# Substitutions in a minibinder against a host attachment family protein

The binder covers a surface formed mainly by a loop and a neighbouring helix of a host attachment family protein from Pseudomonadota. The loop mixes acidic side chains with leucines, and the helix offers both polar and nonpolar groups.

Target sequence, possibly one domain of the protein: METFAVRHGAWIVIGDGKKALVLHNEGDAELLNLRRVSVRESDNPATRDQGSDQPGRASASVGTAGSAMEQTDWHQIEADRFAAALAEDINTAAREQLFKELIVVAPPKTLAELRREFGKDTQKRIVGELAKDYTHHTIPEIESLLLTHRPH

Starting binder, 92 residues: SNLSDEELFEYIKYTLKTQIVSLEMLIKNAKELAGDEEKYAEAVETLQETKQEYKDITYKQKQELKRQGLSDKDPEVQALLKEFIKVVYSFN

On the target, the site comprises loop residues E26 to N33, nearby H8, strand residue R35, and helix residues P140, E143, S144 and L147. The binder meets it with helices 2 and 3 and its terminal residue. All structures are computed, and calculation rather than measurement decides whether a substitution helps, harms or maintains binding. Each trial starts from the running best and is compared with it.

## Trial 1: L33N and Q52R

With L33N and Q52R, the modelled interface improves greatly, and the pair is carried forward. Binder position 33, in helix 1, has no stable target contact before or after. In helix 2, R52 lies against target R35 as the glutamine does, despite bringing two positive charges together. Arginines can stack their flat ends, which may offset the repulsion, but this trial cannot apportion credit between the substitutions.

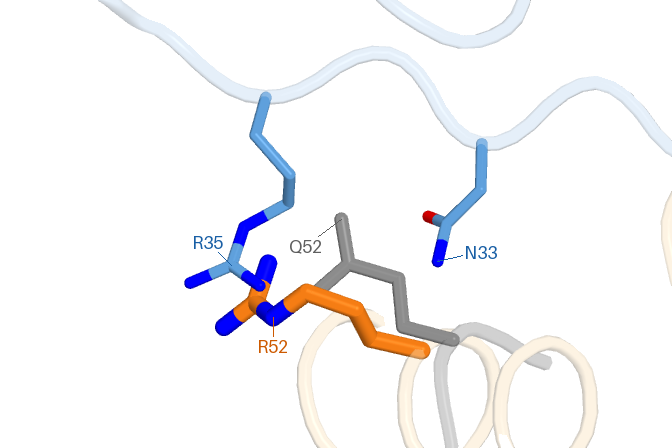
Q52R beside target N33 and R35, with the old side chain gray, the new one orange and target residues blue. In every panel, a dashed line is a polar contact in that particular model; a bond that most other predictions lack is treated as absent in the text.

## Trial 2: I85T

I85T sends computed binding down sharply. The isoleucine, in helix 3, only grazes target L147, whereas the threonine rests against target L31. A smaller, polar side chain may be a poor match for these leucine surroundings.

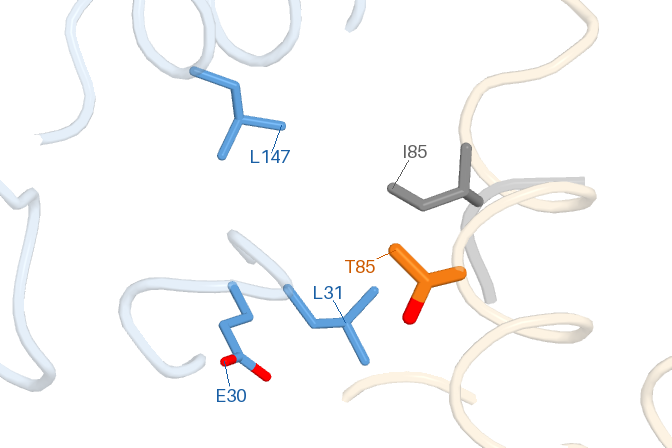
I85T with target E30, L31 and L147.

## Trial 3: V44E

The V44E variant is inferior by the score. Neither side chain at this helix 2 position holds a contact with the target. Elsewhere, binder K55 gains contacts with target L31 and L32 while binder K62 and L80 leave L31, but these shifts do not clearly explain the result.

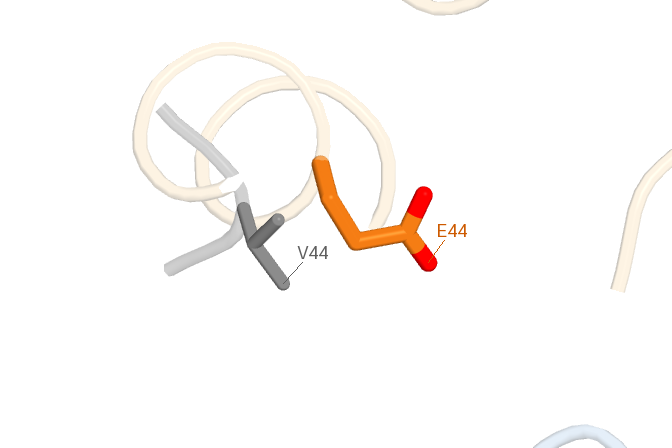
V44E, with no target residue near enough to draw.

## Trial 4: L80E

L80E weakens the modelled interaction. The leucine in helix 3 touches target L31, and the glutamate loses that contact without forming another. Replacing a nonpolar contact with a negative charge near an acidic loop is a plausible cause.

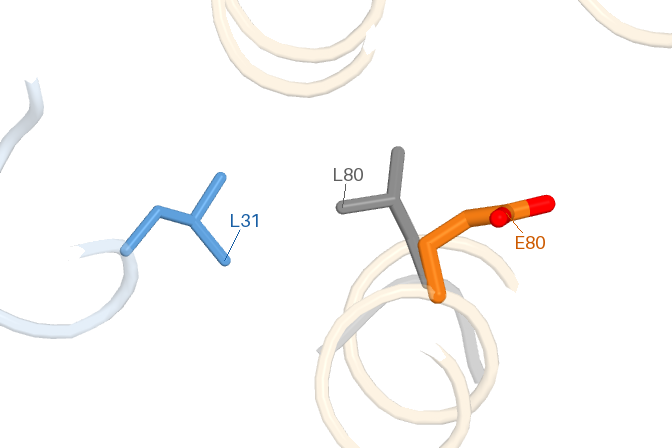
L80E with target L31.

## Trial 5: E38K and Y89Q

When E38K and Y89Q are combined, the modelled interface deteriorates. Binder position 38, in helix 2, makes no lasting target contact in either form. In helix 3, Y89 hydrogen-bonds to target E143 and lies against E143 and L147. Glutamine keeps the L147 contact but bonds to the backbone of target E30 instead. Losing E143 may matter, although the two effects are not separated.

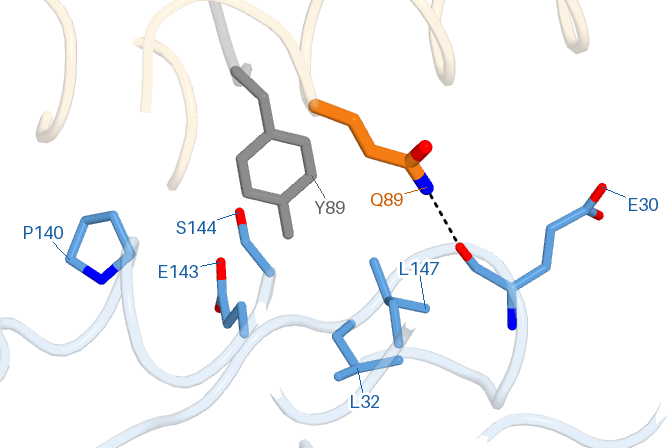
Y89Q with target E30, L32, P140, E143, S144 and L147.

## Trial 6: R52V and K55R

R52V with K55R, both in helix 2, is far inferior by the score. V52 still touches target R35 and adds a backbone hydrogen bond to target N33. R55 retains the lysine's salt bridge to target E143 and its contact with N33, while also reaching L31 and the L32 backbone. These apparently favorable contacts leave the large decline unexplained.

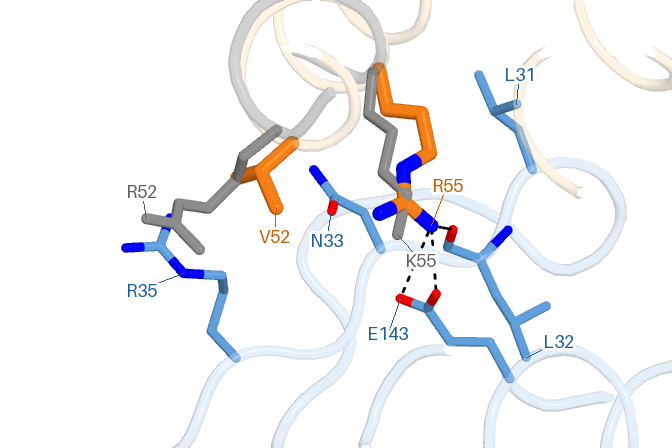
K55R and R52V with target L31, L32, N33, R35 and E143.

## Trial 7: R52Q

Computed binding goes down with R52Q, which restores the original glutamine while retaining L33N. The arginine's contact with target R35 gives way to marginal contact with target N33, L34 and R35, and a new salt bridge from binder D56 to R35 does not make up the difference. This reversal isolates a contribution from R52, possibly through its fuller contact with R35.

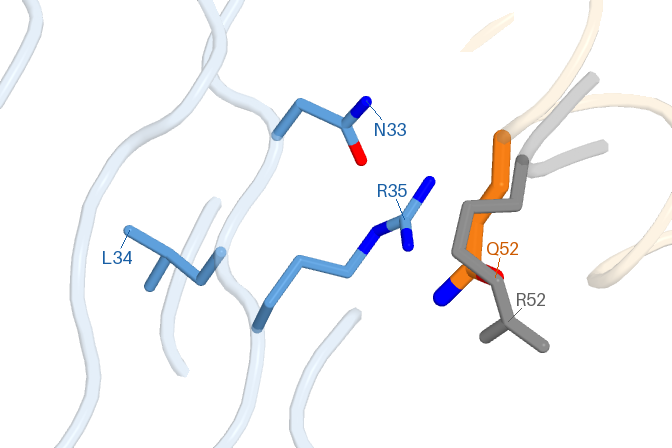
R52Q with target N33, L34 and R35.

## Trial 8: M25A

M25A strengthens the modelled interaction and joins L33N and Q52R in the running best. Neither methionine nor alanine at this helix 1 position engages the target, so the effect is presumably indirect. Binder Q48 now meets target P140, R52 forms a backbone hydrogen bond to target N33, and target L31 gains binder K55 while losing K62 and L80. Binder D72 also ceases to lie near the like-charged target E30. Similar shifts accompany I85T, so they alone do not account for the gain.

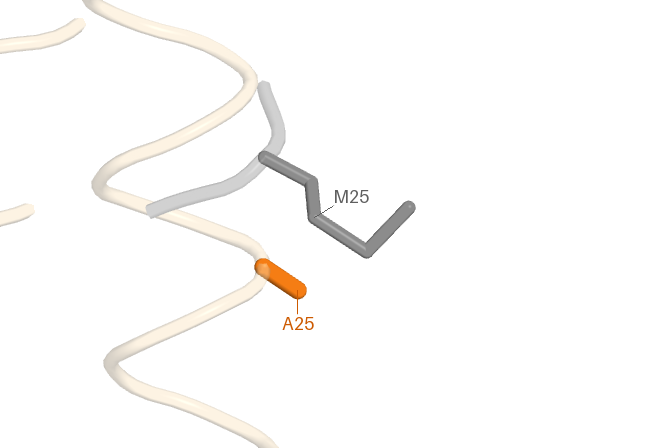
M25A, with the old binder laid onto the new pose and no target residue close enough to draw.

## Trial 9: Q68R and Y89M

Together, Q68R and Y89M leave computed binding essentially unchanged, and neither is retained. Binder position 68, in helix 2, has no persistent target partner either way. M89 gives up the tyrosine's hydrogen bonds to target E143 and the L32 backbone but lies along E143, S144 and L147. Its flexible chain may compensate by fitting the target helix, although Q68R could be masking a cost.

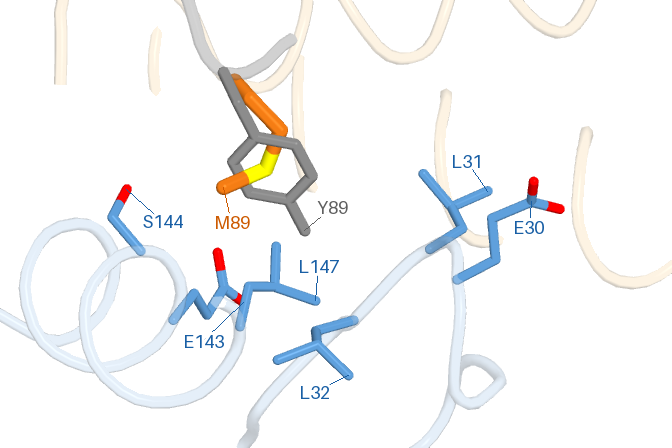
Y89M with target E30, L31, L32, E143, S144 and L147.

## Trial 10: Y89F

With Y89F, the modelled interface deteriorates. Removing the hydroxyl eliminates the hydrogen bonds to target L32 and E143, while the ring rests on E143, S144 and L147. Methionine also lacks these bonds, so the inference is narrow: an aromatic ring here seems to benefit from a hydroxyl that anchors it.

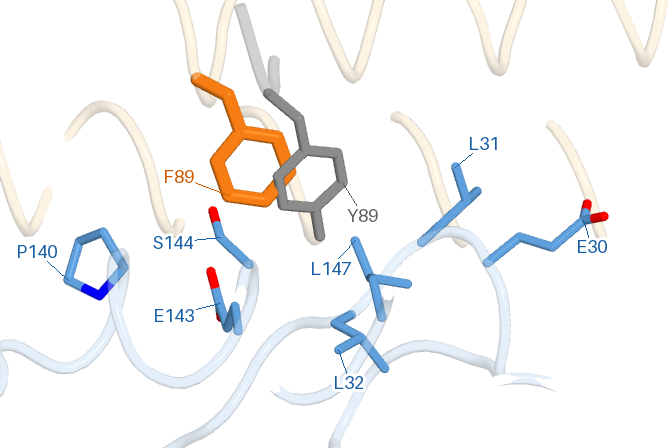
Y89F with target E30, L31, L32, P140, E143, S144 and L147.

## Trial 11: R52Q and Y89M

Pairing R52Q with Y89M makes the modelled interaction much weaker. The pose shifts, and Q52 hydrogen-bonds to target R35 but loses the backbone bond to target N33. M89 merely brushes target S144, with none of the tyrosine's contacts. The decline is larger than for R52Q on the earlier background, suggesting that tolerance of methionine may depend on R52.

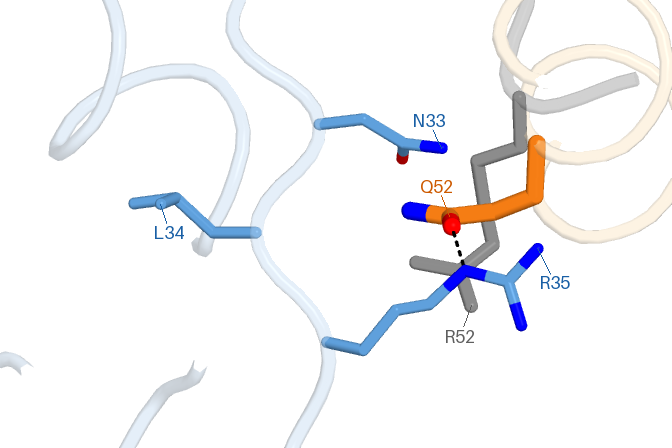
R52Q with target N33, L34 and R35.

## Trial 12: Y59R and V88L

Computed binding falls steeply with Y59R and V88L. In helix 2, Y59 hydrogen-bonds to target H8 and nestles against H8, G27 and D28, while V88 in helix 3 lightly touches target L31. The variant adopts a different pose in which neither new residue holds a target contact. Loss of the tyrosine's fit is the likelier cause, but it is not isolated.

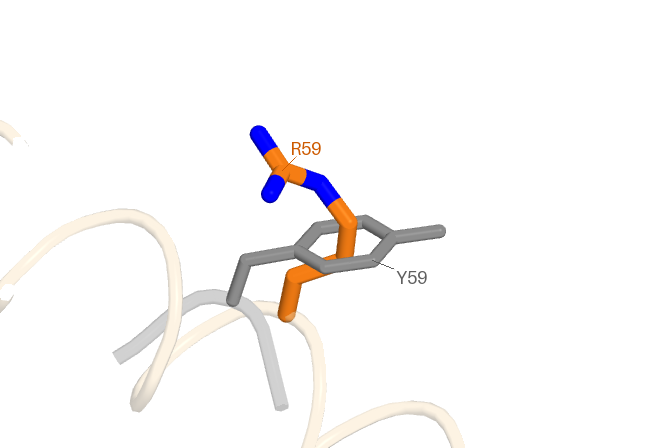
Y59R, with the old binder laid onto the new pose and no target residue within drawing range.

## Trial 13: K62H

K62H is markedly inferior by the score. The lysine, in helix 2, forms salt bridges with target D28 and E30. Histidine hydrogen-bonds to D28 and touches E30 and L31, but it is shorter and mostly uncharged. The acidic loop therefore appears to favor a long, positive side chain.

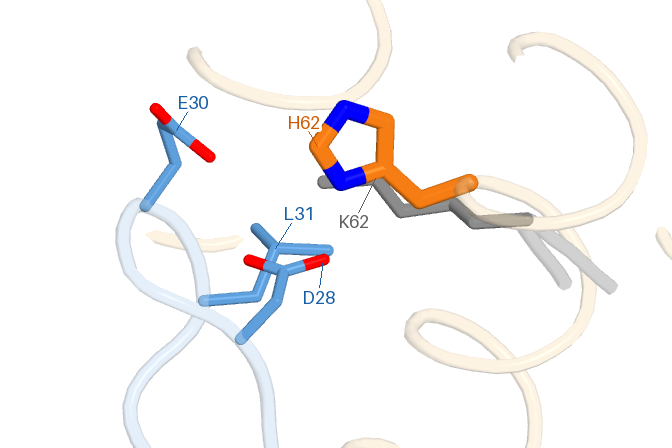
K62H with target D28, E30 and L31.

## Trial 14: R52E

The modelled interaction gets weaker with R52E. Although glutamate could in principle pair with target R35, it only skims R35 and target N33, losing the arginine's close contact and backbone hydrogen bond. Charge complementarity alone is evidently a poor guide here.

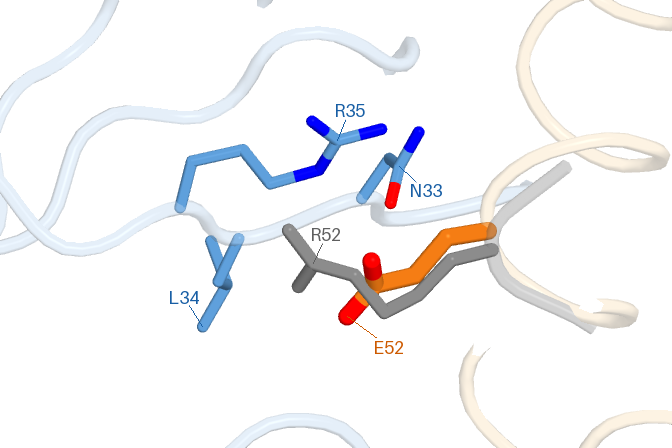
R52E with target N33, L34 and R35.

## Trial 15: Y59R and N92M

Under Y59R and N92M, the modelled interface deteriorates severely. The variant cannot be placed reliably, so its contacts are unknown. In the running best, Y59 engages target H8, G27 and D28, while terminal N92 touches target P140 and hydrogen-bonds to its backbone and to S144. Either loss could matter, though both variants containing Y59R fare poorly.

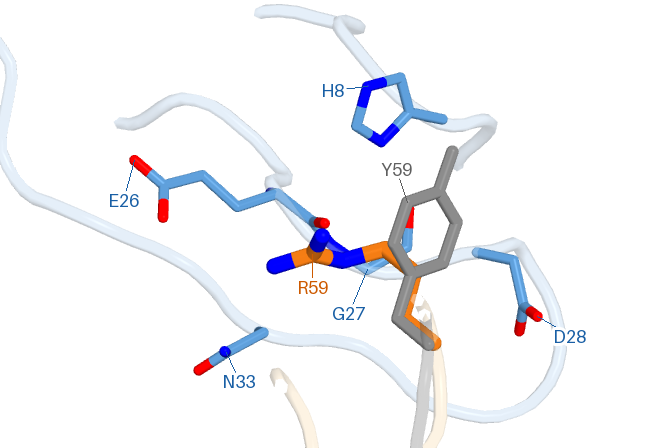
Y59R, with the variant laid onto the earlier design's pose, beside target H8, E26, G27, D28 and N33.

## Trial 16: Q48V and K55F

Q48V with K55F, both in helix 2, lowers computed binding greatly. No dependable pose emerges. In the running best, Q48 touches target P140, and K55 runs along target L31 to N33, bonding to the L32 backbone and forming a salt bridge with E143. Phenylalanine can supply neither polar interaction, which may explain the decline, although Q48V may contribute.

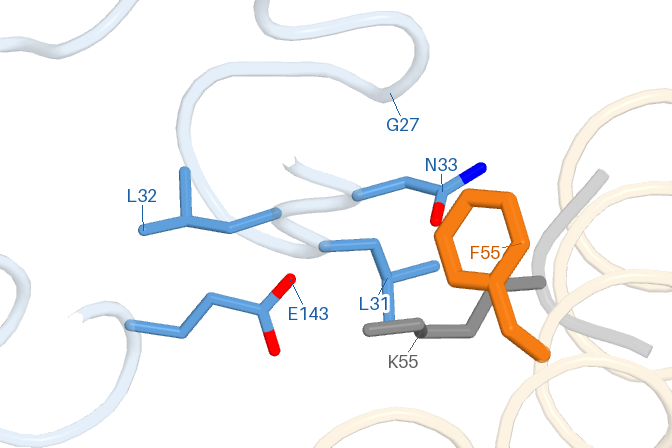
K55F with target G27, L31, L32, N33 and E143.

## The design with M25A, L33N and Q52R

The overall best design carries M25A, L33N and Q52R. It is far superior to the start by the score, and its interface is predicted with confidence.

Final binder: SNLSDEELFEYIKYTLKTQIVSLEALIKNAKENAGDEEKYAEAVETLQETKREYKDITYKQKQELKRQGLSDKDPEVQALLKEFIKVVYSFN

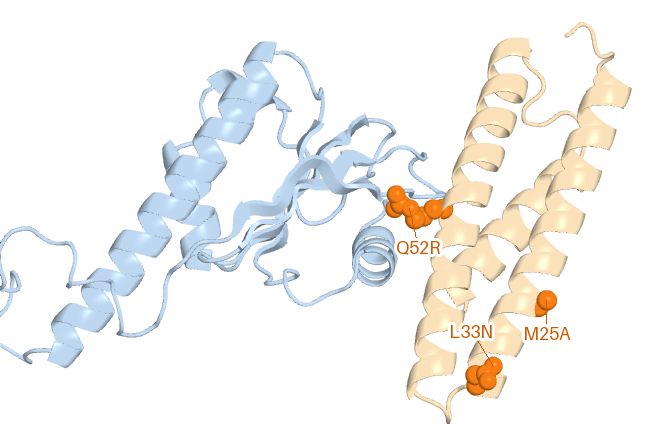
The whole final complex, with the target pale blue, the binder pale orange and the side chains that differ from the start as orange spheres.

The predictions favor a binder whose helix 2 presents lysine at 62 to target D28 and E30, and arginine rather than glutamine or glutamate at 52 beside target R35. Paired substitutions suggest, less directly, keeping K55 between the target's loop and E143, and Y59 against target H8. In helix 3, nonpolar L80 and I85 are preferred near target L31, which the untested binder residues T58 and F84 also cover. Tyrosine at 89 links the target's loop and helix, with methionine comparable in only one combination. Binder Q48 and N92 meet target P140, though their individual importance is unresolved.

The predictions disfavor histidine at 62, glutamate at 44 or 80, threonine at 85 and phenylalanine at 89. They also reward alanine over methionine at 25, a position with no direct hold on the target.